# Reshaping a nanobody against a Nocardioides winged helix-turn-helix protein

The surface this nanobody covers is mostly helical, with greasy side chains set among glutamates, glutamines and exposed backbone. It belongs to a winged helix-turn-helix domain-containing protein from Nocardioides. All structures here are computer models, and every binding outcome is a prediction drawn from them rather than a measurement.

Target: MPRIARPDLPDVVEQAVEVFGARVRVALLRALNEHGPCTKAELHRLLGGSEANLHTHLMALEQAGVVRADPPRSDESGPVIRRYTVEHGQVEVLLEALGQAVRAPR

Starting nanobody: QVQLQESGGGLVQAGGSLRLSCVASGRTVNNNFDVWFRQAPGKERKFVAAIFKDYTIYAESVKGRFTISRDNAKNTVHLQMNSLKPEDTAVYYCHSFDPVRRAAYWGKGTQVTVSS

Predicted structure:
Amino acid sequence: MPRIARPDLPDVVEQAVEVFGARVRVALLRALNEHGPCTKAELHRLLGGSEANLHTHLMALEQAGVVRADPPRSDESGPVIRRYTVEHGQVEVLLEALGQAVRAPR
Amino acid sequence: QVQLQESGGGLVQAGGSLRLSCVASGRTVNNNFDVWFRQAPGKERKFVAAIFKDYTIYAESVKGRFTISRDNAKNTVHLQMNSLKPEDTAVYYCHSFDPVRRAAYWGKGTQVTVSS
């Protein structure tokens, strides 16, 4: 029996799966929604785990556009304390994209 | 560096139509997440519609009445709003997310007022 071909999903649906398919990423979004703007240290205090793992997930959320760092990333070499906030608009886009991808047509 | 400018808002009677435009400078339209949001006075900003490549997404409250589209030649995103209702009254904002640069941009908004 041939292998089932991997389906081509729209890029926005793939991003939704990356964001919402990881427990830590959902937990990060929930923490930011509950507490407002947080530093990485505050998020680490709230969620635990390793700082390197948290950083990786936070960067993935930023890449997907669902969190924003303030100040934005730059070529600055000195230490910069960033606060992260949820981009609620992009979260809604990804949720709607995922919903349309899995729901029956109307 | 990237600037978004909305236009096309105004006062219209219920049942009428408006066409909003969002012109972006200094970016490619095809690979950004382009989104319309709206905010009524004293309310949270709410999602209206999005376009990414050929994929479109609409809030349930506007499905069948609003159409988002992109004009690559003019680097412009449009929102065609038909069968307008008083509850569509809001400031409409365009938003663009560039996943390559990891940068988000917001327009200043355009007022849409739908009278009954």

Numbering runs sequentially along each chain, not by an antibody scheme. At the start, the binder's F33, F52 and Y55 gather around target V12, while its V35, F37, F47 and I57 lie along the target helix bearing G89, V93, E96 and A97. In CDR3, binder F97 covers target A64 and G65, and binder R102 reaches target Q63. Every swap is in the binder, and each mutant is built from the best design so far and compared with it.

## 1. R102K

Does predicted binding go down after R102K? No, it stays about level.

Lysine keeps the positive charge at this CDR3 position and, like arginine, touches and hydrogen-bonds to target Q63, so arginine's broader tip seems dispensable. Binder F33 loses touch with target Q15. The starting design stays.

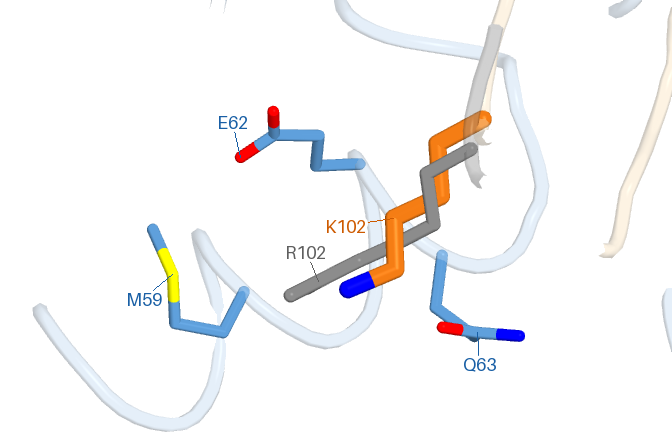
R102K beside target M59, E62 and Q63, with the old side chain in gray, the new one in orange and target residues in blue. Only one of the repeated predictions is pictured each time, with dashes for its possible hydrogen bonds; only those that persist from model to model count as bonds in the text.

## 2. V35T

Would the V35T mutant bind more weakly or more strongly? Much more strongly, by prediction.

Threonine has nearly valine's shape, with a hydroxyl replacing one methyl, and this CDR1 residue still rests against target V93. Elsewhere, binder H95 gains a hydrogen bond to target E87. That may help, but the contacts do not fully explain so large a gain. V35T is carried forward.

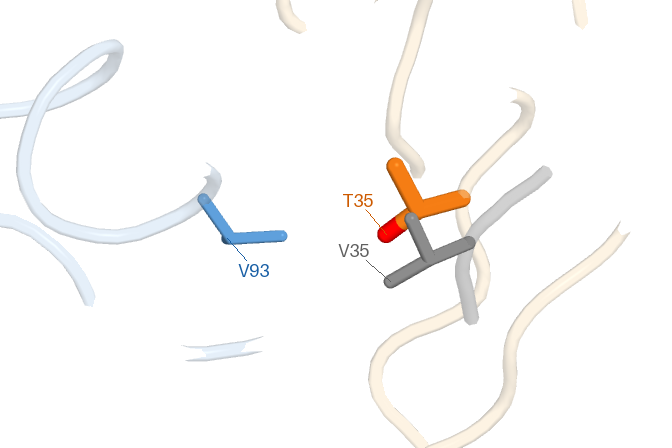
V35T beside target V93.

## 3. F33Y, F97W and A104I

Does the mutant with F33Y, F97W and A104I retain less affinity? No, it is predicted to retain about the same.

All three residues grow but keep their target partners: V12 for position 33, E87 for position 104, and A64, G65 and Q90 for position 97. Binder F47 trades target V93 for E92, and binder H95 loses its bond to E87. The level result could hide opposing effects. None of the swaps is kept.

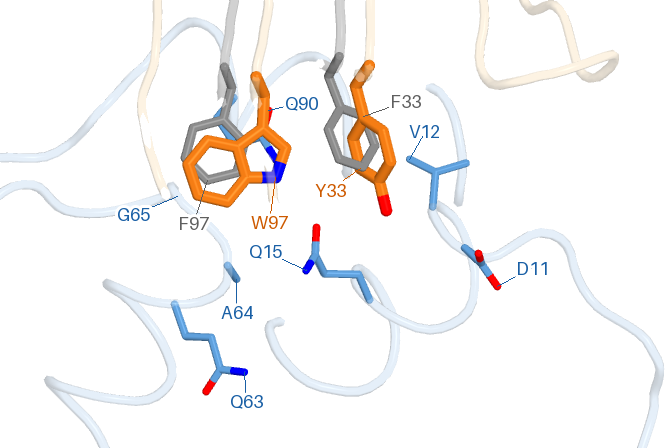
F97W and F33Y among target V12, Q15, A64, G65 and Q90.

## 4. F97W

Is F97W alone a gain, a loss or neutral for binding? A predicted loss.

Tryptophan covers target A64, G65 and Q90, just as phenylalanine does. The larger ring finds no new partner and may fit less comfortably here, though the contacts show no clear cause. F97 stays.

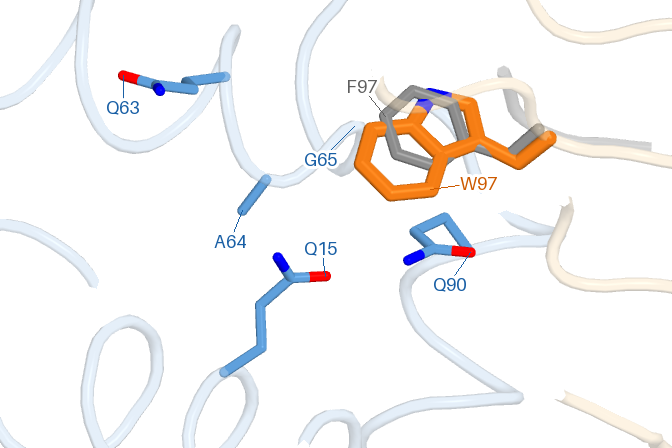
F97W beside target A64, G65 and Q90.

## 5. F97T

Would the F97T mutant bind better or worse than the best design so far? Worse, in the model.

The short threonine reaches only target Q90, giving up A64 and G65. Binder F33 and A50 pick up contact with target V93, apparently without making up the difference. The swap is dropped.

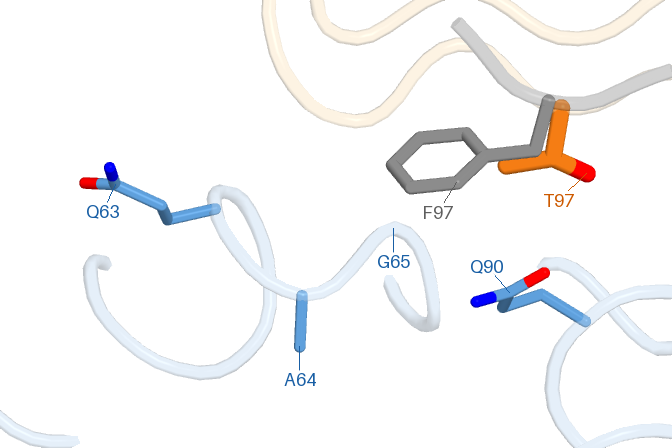
F97T beside target A64, G65 and Q90.

## 6. F97S

After F97S, is binding expected to fall? No, it holds roughly steady.

Serine only grazes target G65 and Q90. It gives up even more contact than threonine yet fares better, so lost ring contact cannot by itself explain the threonine result. With no gain on offer, F97 remains.

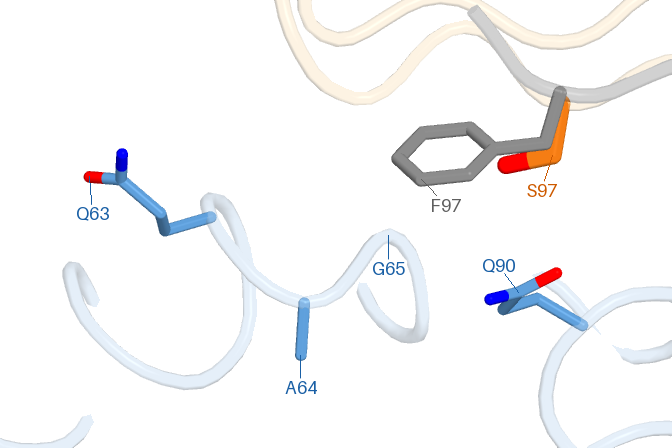
F97S near target A64, G65 and Q90.

## 7. R102Q

Would R102Q make binding weaker or stronger? Probably neither; the predictions are roughly equal.

In the best design so far, arginine lies against target E62 and Q63. Neutral glutamine keeps only Q63, which suggests that positive charge adds little here, even beside a glutamate. R102 stays.

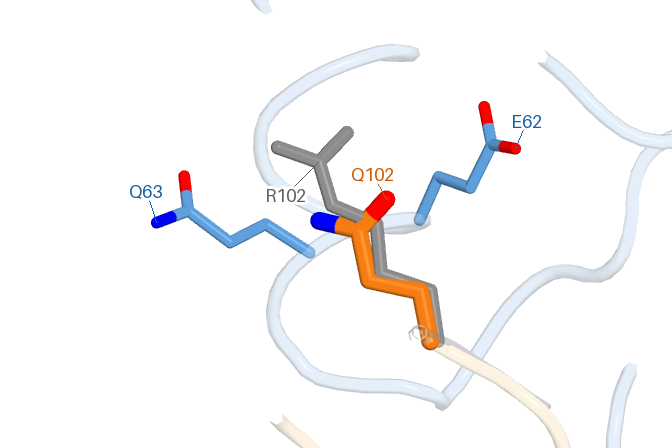
R102Q beside target E62 and Q63.

## 8. Y58N, F97Y and A104E

Does the mutant carrying Y58N, F97Y and A104E retain less affinity? Yes, its predicted affinity is lower.

Position 58 in CDR2 bonds to target Q100 through its backbone, which asparagine preserves. Y97 adds hydrogen bonds to the backbone of target Q63 and G65. E104 bonds to target E87 and the backbone of G89 and Q90, but brings its negative charge close to E87's. Binder H95 loses its bond to E87, and binder F47 leaves target V93. Repulsion is plausible, but no one swap can be blamed, and all are discarded.

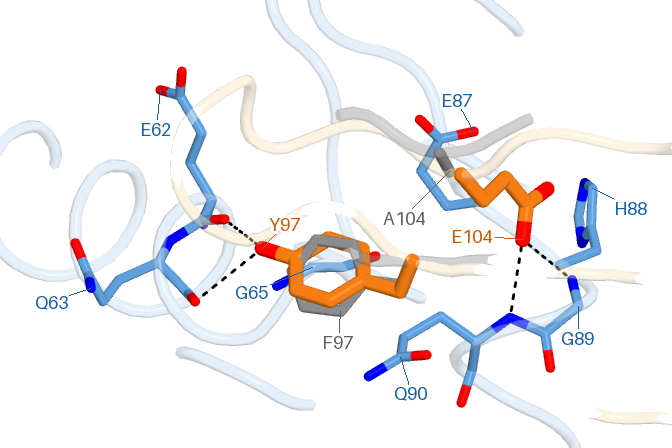
F97Y and A104E among target Q63, G65, E87, G89 and Q90.

## 9. F97Y

Does F97Y alone count as a gain, a loss or neutral? A loss, as computed.

The added hydroxyl lets the residue bond to target G65's backbone. The ring keeps G65 and Q90 but loses A64, and binder H95 again loses its bond to target E87. A new hydrogen bond need not repay the cost of taking its partners out of water. F97 stays.

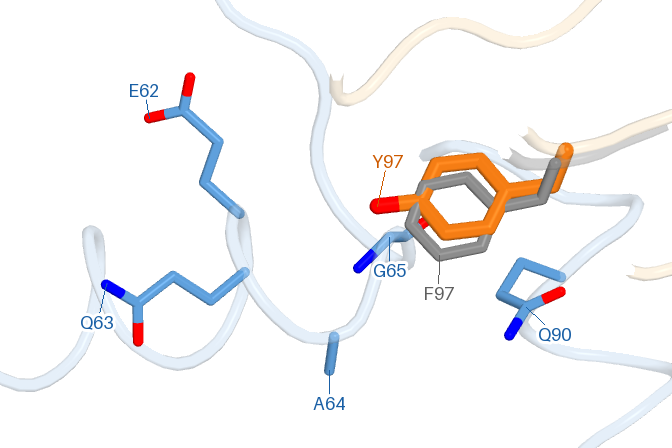
F97Y beside target A64, G65 and Q90.

## 10. H95F

Would the H95F mutant bind better or worse? Neither; it is predicted to be about the same.

At the base of CDR3, histidine touches target E87 and G89 and hydrogen-bonds to E87. Phenylalanine cannot make that bond, but touches both and adds Q90, while binder F47 loses target V93. Either the bond is worth little or the extra contact replaces it. H95 is retained.

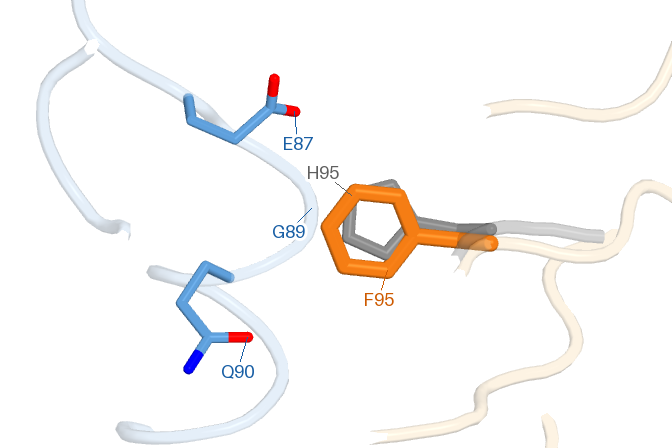
H95F beside target E87, G89 and Q90.

## 11. A104S

Does modelled binding go down after A104S? Yes, sharply.

This CDR3 alanine rests against target E87. Serine hydrogen-bonds to E87 instead, and binder H95 loses its own bond to it. A polar side chain may suit this spot poorly. The lost H95 bond is an insufficient explanation, since it also vanishes in mutants that stay level. A104 stays.

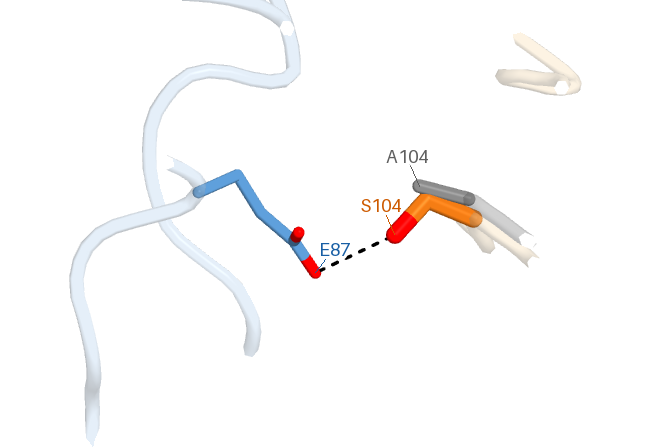
A104S beside target E87.

## 12. F33R

Would the F33R mutant bind more weakly or more strongly? More strongly, the model predicts.

In CDR1, arginine keeps phenylalanine's contact with target V12 and adds a hydrogen bond to Q15. Its greasy stem and polar tip plausibly suit these unlike neighbours. Binder F52 gains contact with target V12 and V93, though binder F47 leaves V93 and binder K53 loses its salt bridge to target D11. F33R joins V35T in the best design so far.

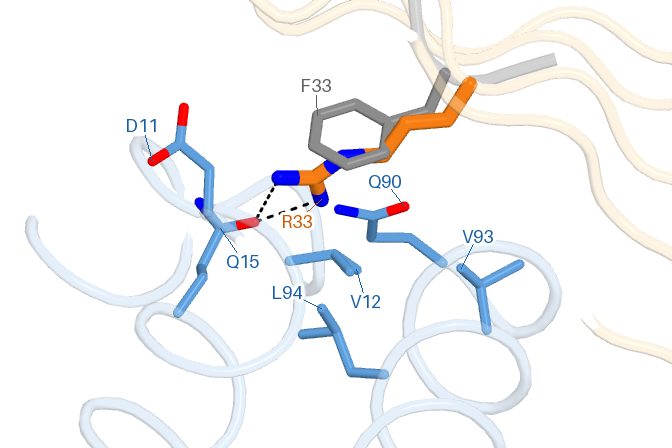
F33R among target D11, V12, Q15 and V93.

## 13. T35I, I57W and R102T

Does the mutant with T35I, I57W and R102T retain less affinity? Yes, far less is predicted.

I35 spreads from target V93 to G89 and Q90, W57 in CDR2 adds V93 to E96 and A97, and T102 keeps Q63. The binder shifts on the target, making some new contacts but parting its F37, F47 and F52 from target E92, E96 and V93, respectively. Extra bulk against this helix may force the move, although the swaps are not tested separately. None is kept.

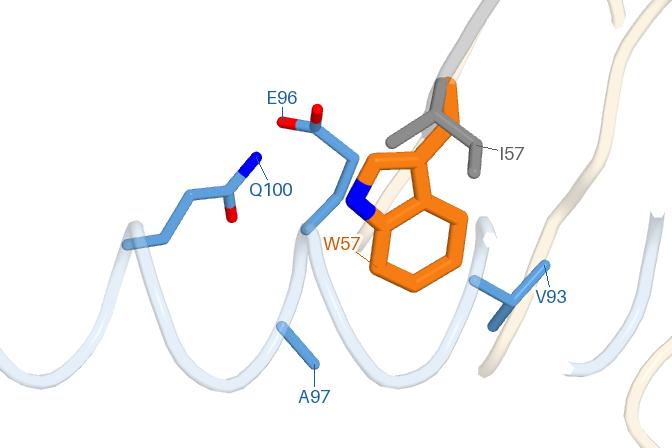
I57W beside target V93, E96, A97 and Q100, with the old binder laid onto the new pose.

## 14. F97Y

With R33 now present, is F97Y a gain, a loss or neutral? A predicted loss.

Both rings touch target G65 and Q90, and tyrosine again bonds to G65's backbone. This time binder W106 loses a hydrogen bond to target E87. In both settings, then, tyrosine's new bond comes with another lost at E87, hinting at a disturbed fit around CDR3. F97 stays.

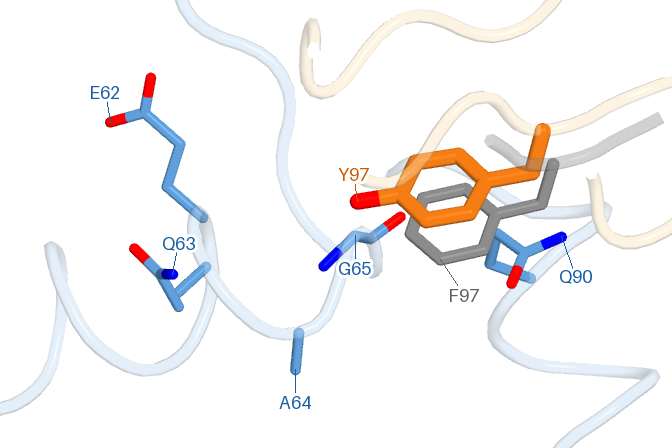
F97Y with target Q63, A64, G65 and Q90.

## 15. T35V, I57L and F97W

Would T35V, I57L and F97W together bind better or worse than the best design so far? Better, by prediction.

V35 keeps target V93. L57 extends along the helix from target E96 and A97 to Q100, and W97 adds target Q63 and A64 to G65 and Q90. Binder F47 regains V93. Binder H95 switches its hydrogen bond from target E87 to Q90, and the backbone of binder A104 bonds to E87 as binder W106 lets go.

Broader coverage may explain the gain, but no single swap earns the credit. Earlier, valine trailed threonine and F97W alone lost ground, so context may matter. All three are carried forward.

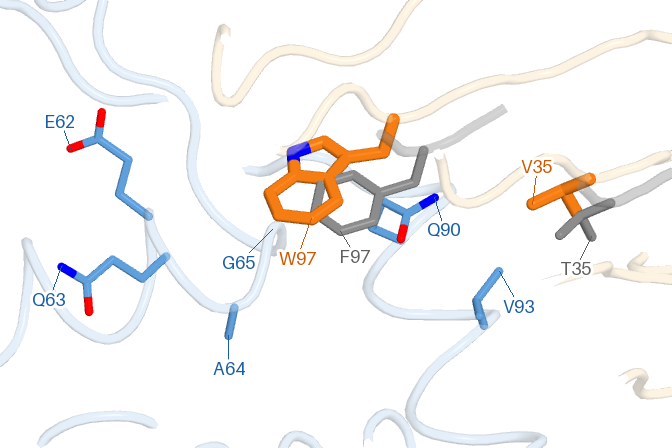
F97W and T35V among target Q63, A64, G65, Q90 and V93.

## 16. A104R

After A104R, is binding expected to fall? Yes, by a large margin.

Arginine forms a salt bridge with target E87, touches G65 and bonds to the backbone of G65 and V67. However, position 104 loses its own backbone bond to E87. Binder R33, F37 and Y58 also lose contacts with target Q90, E92 and Q100, respectively, while binder K53 and Y55 gain others. The long polar side chain may unsettle the wider interface despite its complementary charge. A104 stays.

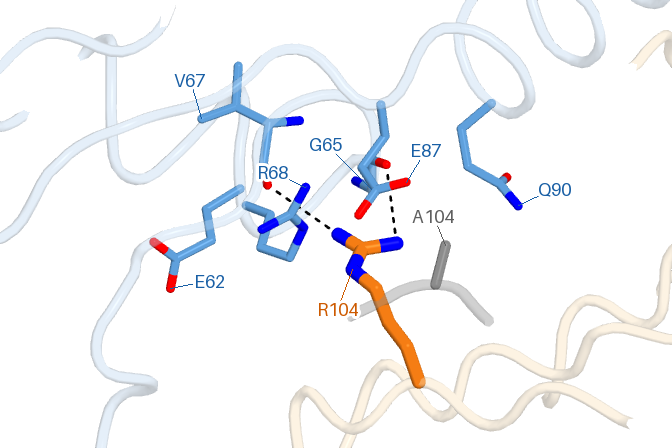
A104R among target G65, V67, E87 and Q90.

## What this target wants from a binder

The best design overall is mutant 15, which differs from the start by F33R, I57L and F97W. It is predicted to bind far better than the start, and its interface is modelled with confidence.

Final nanobody: QVQLQESGGGLVQAGGSLRLSCVASGRTVNNNRDVWFRQAPGKERKFVAAIFKDYTLYAESVKGRFTISRDNAKNTVHLQMNSLKPEDTAVYYCHSWDPVRRAAYWGKGTQVTVSS

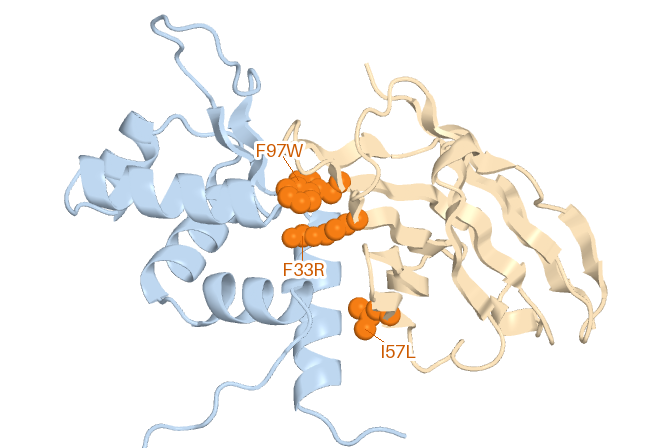
The final complex, with the target in pale blue, the binder in pale orange and side chains that differ from the start as orange spheres.

The predictions favor a largely nonpolar face along the target helix from G89 to Q100, supplied by binder V35, F37, F47 and L57, with binder F52 and Y55 covering target V12. They favor compact valine or threonine at binder position 35, and leucine at 57 as part of the final combination. At 33 they favor arginine, which in the final model bonds to target Q15, Q90 and the backbone of A64.

In CDR3, they favor alanine at 104, against target E87. Position 97 depends on context: phenylalanine serves well, serine matches it, and tryptophan features in a gain only alongside other swaps. Position 102 tolerates lysine or glutamine, and 95 tolerates phenylalanine.

The predictions argue against serine or arginine at 104, tyrosine or threonine at 97, and the combination that enlarges both 35 and 57. They also caution against choosing a swap just because it adds a hydrogen bond or salt bridge, since several that do are predicted to bind worse.